# Changing a minibinder against MSMEG_5790

The target is the uncharacterized protein MSMEG_5790/MSMEI_5637 from Mycolicibacterium smegmatis.

Target sequence: MPAGVDLEKETVITGRVVDGSGQAVGGAFVRLLDGSDEFTAEVVASATGDFRFFAAPGTWTVRALSSAGNGNVTVAPTGAGIHEVDVKVA

Starting minibinder: DYLSREEVFKLVREITEKYFPNVQIIVMFKGKKFEKEKVLKEIEETLKYYKENAPDADYILFDFKN

Structure prediction before any mutation:
């Protein structure tokens, strides 16, 4: 069954999808790729561009596909808690 | 009947939006092929859980394992 997030144990990768002007891009398809570039999770960014993933510590790539372009960013959380990263699309 | 990760996400989105049109849908995958009937059952159980226990949640988390 689904459960709430335990930030003492869970690693959360969160952020916004933004364009080259820094404006939020809503509705982007955001994927989480593991160290082998395998698709592990997906979310559609909110109208304000927000996304979140629940992942283990390690190296991840966050990839956004949108009408304003595509982009990716690598994030490497070392432990539990919230890890913010924005993805710039162009 | 087996579904890919992309097909599971599409199915989750289509079903969830009928009942929770304003939530952010988050899907986590462990494995690459998923039995369609088990996916549908997990979706129904997850949506029931949120309706009964967290109807005002701003996201719904689905965690699929093969």

All structures and outcomes here are computed predictions, with nothing measured in a lab.

## K33I

Q: What does K33I, in a binder loop, do to the starting baseline?

A: Predicted binding is slightly weaker. Lys33 has no lasting contact with the target, and the mutant cannot be placed reliably, so contacts do not explain the result. Lys33 stays.

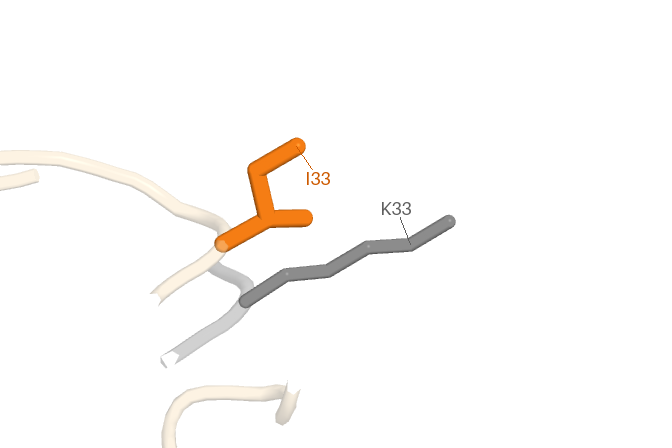
K33I, with the old side chain gray and the new one orange; target residues, blue in close-ups, are too distant to be drawn here. Only one of the repeated predictions is pictured each time, with dashes for its possible hydrogen bonds; the description keeps to bonds found in a majority of the models.

## R5K

Q: Does R5K, which keeps the positive charge in the binder's first helix, matter?

A: It brings a large predicted gain. Like Arg5, Lys5 rests against target Phe39 and hydrogen-bonds to its backbone, but it adds a salt bridge to target Glu38. Binder Phe29 also picks up target Ala41. Lysine's more compact charged tip may fit this spot better. R5K enters the baseline.

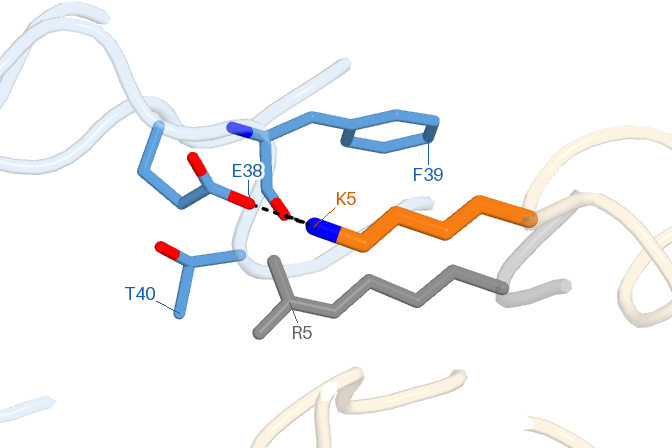
R5K beside target Glu38, Phe39 and Thr40.

## F29L

Q: What happens when F29L swaps a ring for a branched chain in the binder's first strand?

A: The modelled interaction gets much weaker. Binder Phe29 lies against target Phe39, Thr40 and Ala41, whereas leucine keeps only the backbone hydrogen bond to Thr40. Binder Lys5 also loses its salt bridge, suggesting that the ring supports neighboring contacts. Phenylalanine stays.

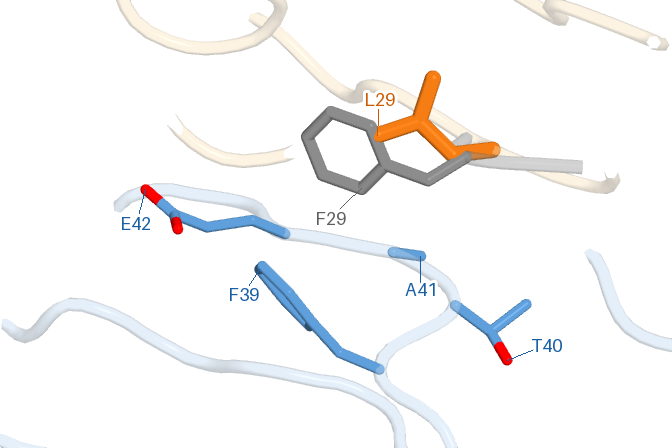
F29L with target Phe39, Thr40, Ala41 and Glu42.

## T16S and D63N

Q: How does the binder fare with T16S in its first helix and D63N in its second strand?

A: Predicted binding is improved, and both changes join the baseline. Neither position touches the target steadily, before or after, so contacts offer no explanation. Removing a negative charge might help near an acidic target surface, but neither change can be credited alone.

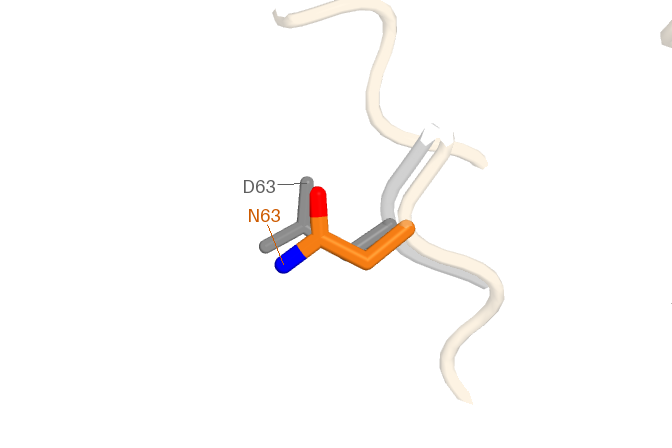
D63N, with no target residue near enough to draw.

## K5R

Q: With Ser16 and Asn63 in the binder, what does the reversal K5R do?

A: It is predicted to diminish binding. Arg5 keeps the salt bridge to target Glu38 and the contacts with target Phe39, so that bridge alone cannot account for lysine's advantage. The baseline keeps Lys5.

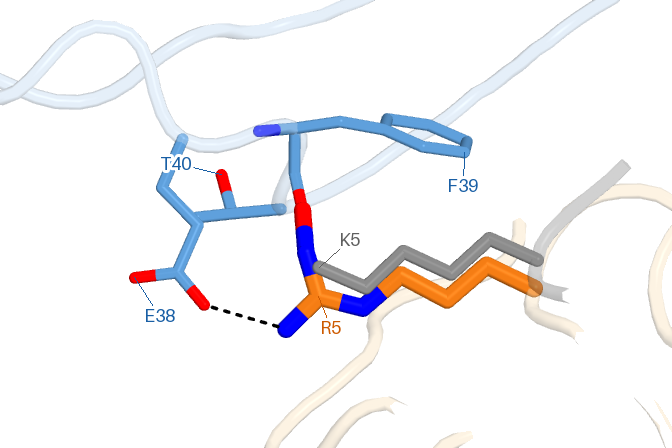
K5R near target Glu38, Phe39 and Thr40.

## I26S

Q: What follows when I26S puts a small polar residue in the binder's first strand?

A: A large predicted loss follows. Ile26 nestles against target Val43, Arg52 and Phe54, while serine reaches only Val43. This patch, including the hydrocarbon stem of the arginine, probably needs a larger nonpolar partner to cover it. Ile26 remains.

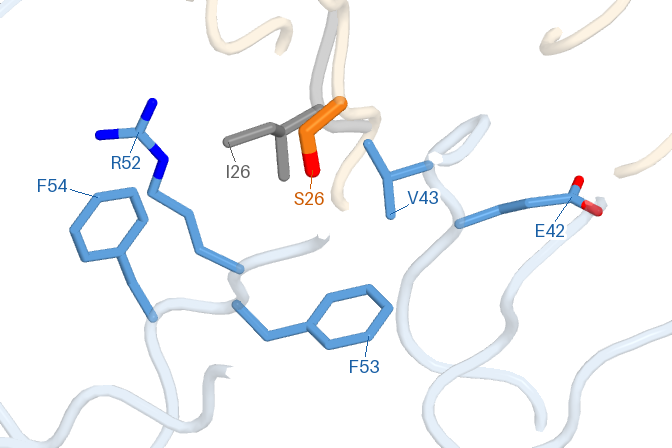
I26S facing target Val43, Arg52 and Phe54.

## Q24S and L61V

Q: Q24S and L61V shorten a side chain on each of two binder strands. What is the effect?

A: Predicted binding is far weaker, and both are dropped. In the baseline, Gln24 touches target Val43 and hydrogen-bonds to the backbones of target Val44 and Asp50, while Leu61 meets target Phe54. The mutant has no dependable bound arrangement. Shorter side chains may fall short of these partners, though the two effects cannot be separated.

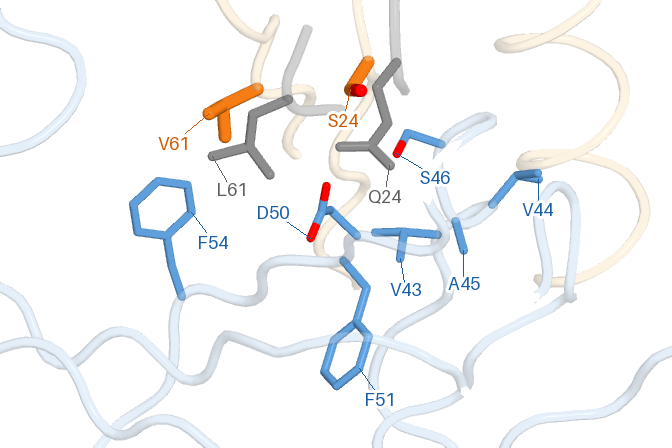
Q24S and L61V with target residues including Val43, Val44, Asp50 and Phe54.

## F29L after T16S and D63N

Q: How does F29L behave now that the binder carries Ser16 and Asn63?

A: Predicted binding is again sharply reduced, and the change is discarded. Leucine holds the backbone hydrogen bond to target Thr40 but gives up the ring's packing against target Phe39 and Thr40. Nearby, binder Lys5 stops leaning on target Phe39, and binder Glu6 loses its salt bridge to target Arg31.

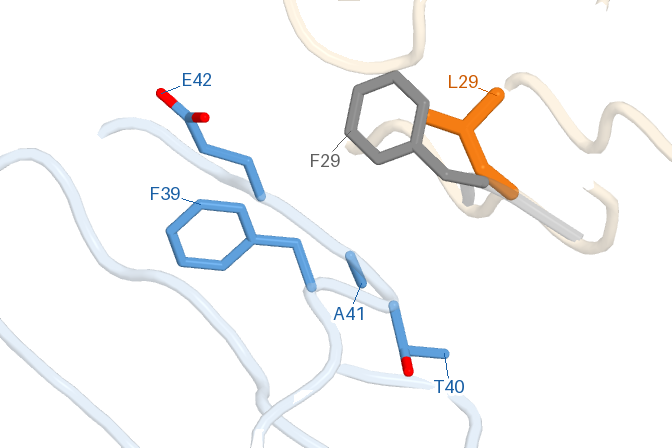
F29L alongside the target stretch from Phe39 to Glu42.

## Y49D

Q: What comes of Y49D, which trades an aromatic residue for an acid in the binder's second helix?

A: It is predicted to boost binding and becomes part of the baseline. Tyr49 sits against target Pro2 and hydrogen-bonds to its backbone; Asp49 has no persistent target partner. That hold on the end of the target chain appears dispensable, although the contacts do not explain the gain.

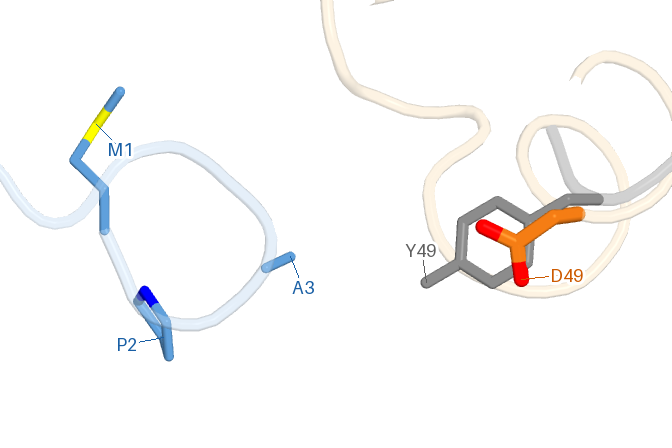
Y49D near target Met1, Pro2 and Ala3.

## F29L after Y49D

Q: And what does F29L do in a binder with Asp49?

A: Once more the predicted loss is large, so phenylalanine is retained. This time leucine preserves both the packing against target Phe39 and the backbone bond to target Thr40, yet binder Lys5 and Lys32 lose their salt bridges to target Glu38. Lys5 loses a contact in all three backgrounds, which suggests that the ring helps position this part of the interface.

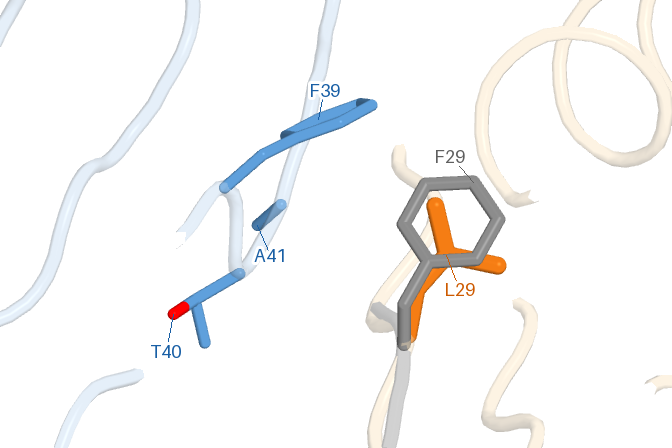
F29L next to target Phe39, Thr40 and Ala41.

## D58Q and L61M

Q: What if D58Q, in a binder loop, accompanies L61M in the second strand?

A: The modelled interaction gets weaker, and neither change is kept. Neutral Gln58 lacks the salt bridge from Asp58 to target Arg52, and binder Gln24 loses its hydrogen bond to that arginine too. Met61 still touches target Phe54, as leucine does. The lost charge pair is a plausible cause, but methionine may contribute.

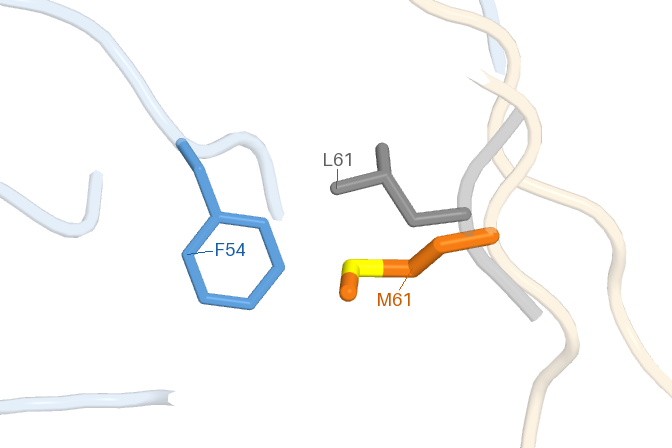
L61M beside target Phe54.

## Q24D and V27Y

Q: How does the binder's first strand respond to Q24D together with V27Y?

A: Predicted binding is greatly reduced, leaving the baseline as it is. Gln24 hydrogen-bonds to target Val44, Asp50 and Arg52, and the Val27 backbone pairs with that of target Glu42. No trustworthy placement emerges for the mutant. A short acid at position 24, a bulky ring at 27, or both could be responsible.

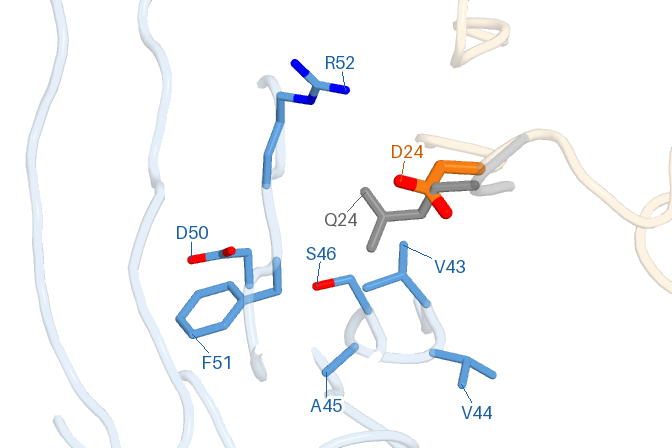
Q24D among target Val43, Val44, Asp50 and Arg52.

## Q24Y

Q: What does the single change Q24Y do?

A: It is predicted to diminish binding severely, so Gln24 stays. The mutant's position on the target is too uncertain to read contacts from. Tyrosine's rigid ring probably cannot reproduce the hydrogen bonds that glutamine's slender, flexible side chain makes to target Val44, Asp50 and Arg52.

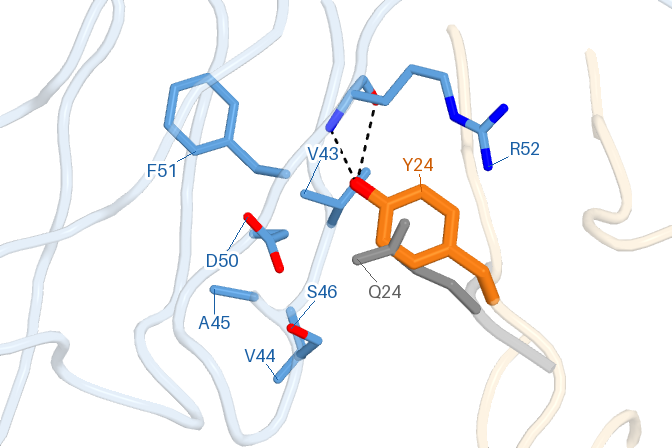
Q24Y with target Val43 to Ser46 and Asp50 to Arg52.

## Q24E

Q: Q24E keeps glutamine's shape but adds a negative charge. How does it fare?

A: Predicted binding is weaker, and the change is set aside. Glu24 forms a salt bridge with target Arg52 but loses the hydrogen bonds to the backbones of target Val44 and Asp50. An amide can both donate and accept hydrogen bonds, whereas a carboxylate only accepts, so this site likely needs a donor.

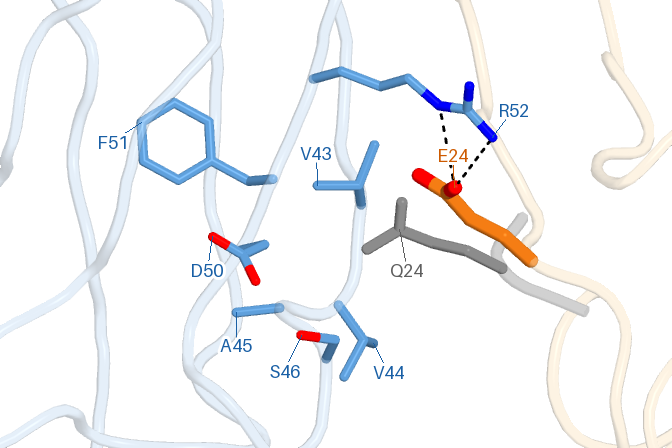
Q24E near target Val44, Asp50 and Arg52.

## K5R after Y49D

Q: What is the effect of K5R once the binder has Asp49?

A: The modelled interaction gets far weaker. Arg5 maintains the contacts with target Phe39 but loses the salt bridge to target Glu38. Further along the helix, binder Phe9 parts from target Phe29, and binder Arg13 from target Val44. Arginine may subtly alter how the helix sits. Lys5 is kept.

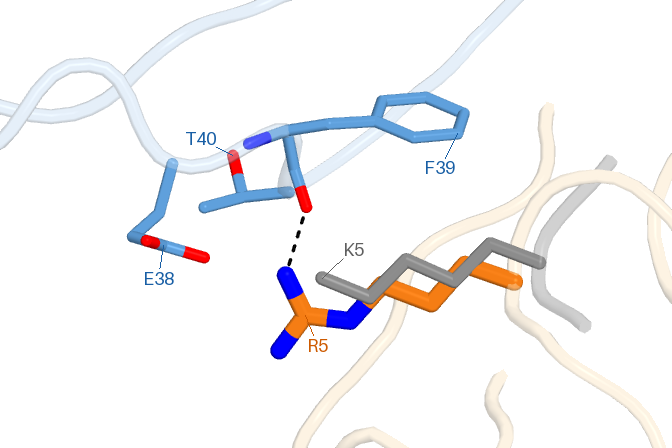
K5R with target Glu38, Phe39 and Thr40.

## V27I

Q: What does one extra carbon, through V27I, do in the binder's first strand?

A: The result is a predicted loss, and Val27 remains. Both residues make the same backbone hydrogen bond with target Glu42, so the direct contact does not explain it. Binder Phe9 loses touch with target Phe29, hinting that the added bulk shifts nearby packing.

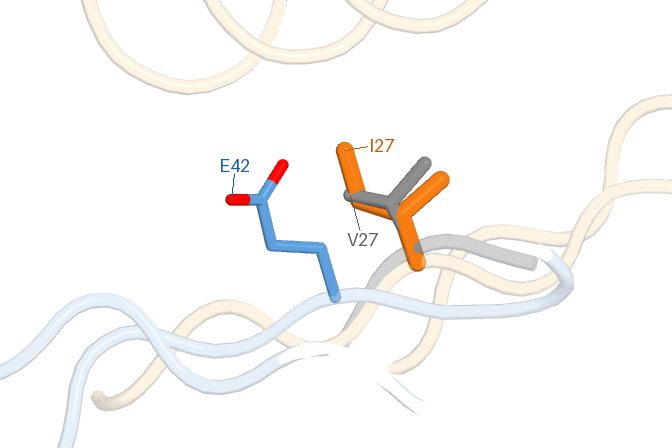
V27I opposite target Glu42.

## I26V

Q: And what about removing one carbon next door, with I26V?

A: Predicted binding is probably weaker, so the baseline keeps Ile26. Valine still meets target Arg52 and Phe54 and adds target Val43, which binder Gln24 stops touching. The contacts give no clear cause, though a smaller side chain might fill the patch less snugly.

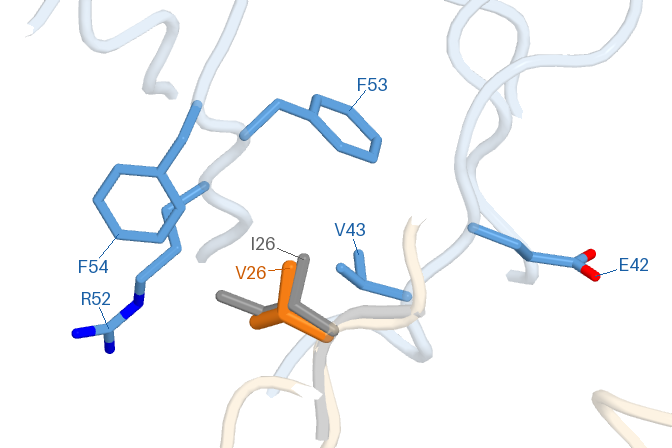
I26V against target Val43, Arg52 and Phe54.

## K30S and Y59N

Q: What happens with K30S in the binder's first strand and Y59N in its second?

A: Predicted binding is essentially unchanged, and the pair is not adopted. Position 30 has no stable target contact either way. Tyr59 lies against target Val5, Arg52 and Phe54, whereas Asn59 touches target Pro2. New contacts, including a backbone hydrogen bond between binder Leu61 and target Met1, may offset the lost packing.

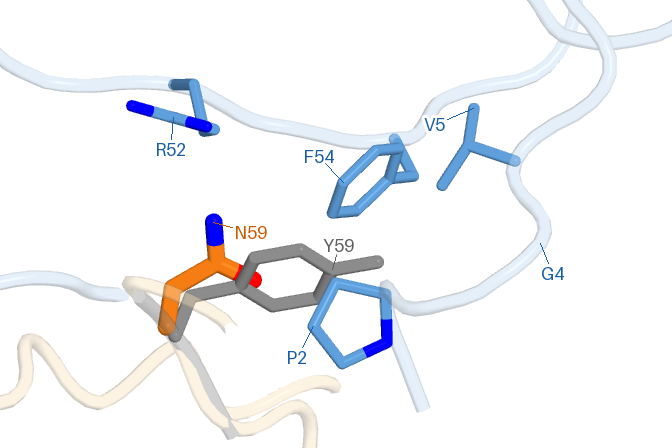
Y59N with target Pro2, Gly4, Val5, Arg52 and Phe54.

## R5K, T16S, Y49D and D63N together

The best design carries these four changes. Its predicted binding is far stronger than that of the starting minibinder, and its interface is modelled with confidence.

Final sequence: DYLSKEEVFKLVREISEKYFPNVQIIVMFKGKKFEKEKVLKEIEETLKDYKENAPDADYILFNFKN

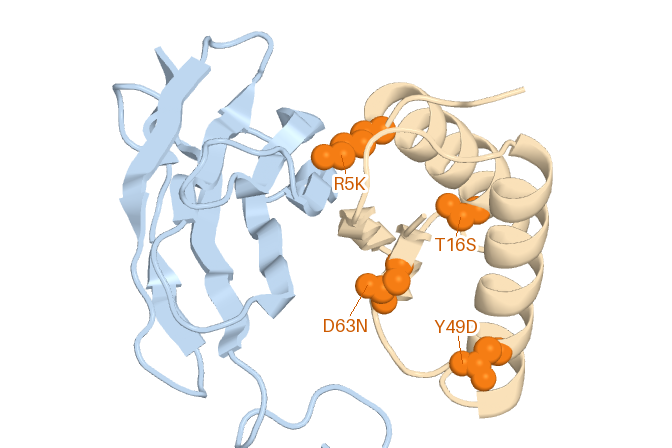
The whole final complex, with the target pale blue, the binder pale orange and the side chains changed by R5K, T16S, Y49D and D63N as orange spheres.

## What this target wants from a binder

The predictions favor a binder strand that pairs with the target's backbone, through binder Val27 to target Glu42 and binder Phe29 to target Thr40. Along that strand, they favor glutamine at position 24 to hydrogen-bond with target Val44, Asp50 and Arg52, a nonpolar residue of isoleucine's size at 26 against target Arg52 and Phe54, and phenylalanine at 29 against target Phe39.

On the binder's first helix, lysine is preferred at position 5, beside target Glu38 and Phe39. Binder Glu6 pairs with target Arg31, binder Phe9 and Arg13 cover target Val44, and binder Lys32 reaches target Glu38 from a loop, although no mutant tests these four positions. Binder Asp58 and Leu61, facing target Arg52 and Phe54, seem worth keeping, on the evidence of paired changes only. Aspartate is favored over tyrosine at binder position 49 despite having no steady target contact.

The changes to avoid in the binder, by these predictions, are arginine at 5, glutamate or tyrosine at 24, serine and probably valine at 26, isoleucine at 27 and leucine at 29. Several of these look conservative, so at the center of this interface, similar chemistry appears to be no substitute for the particular shape and hydrogen-bonding pattern of each side chain.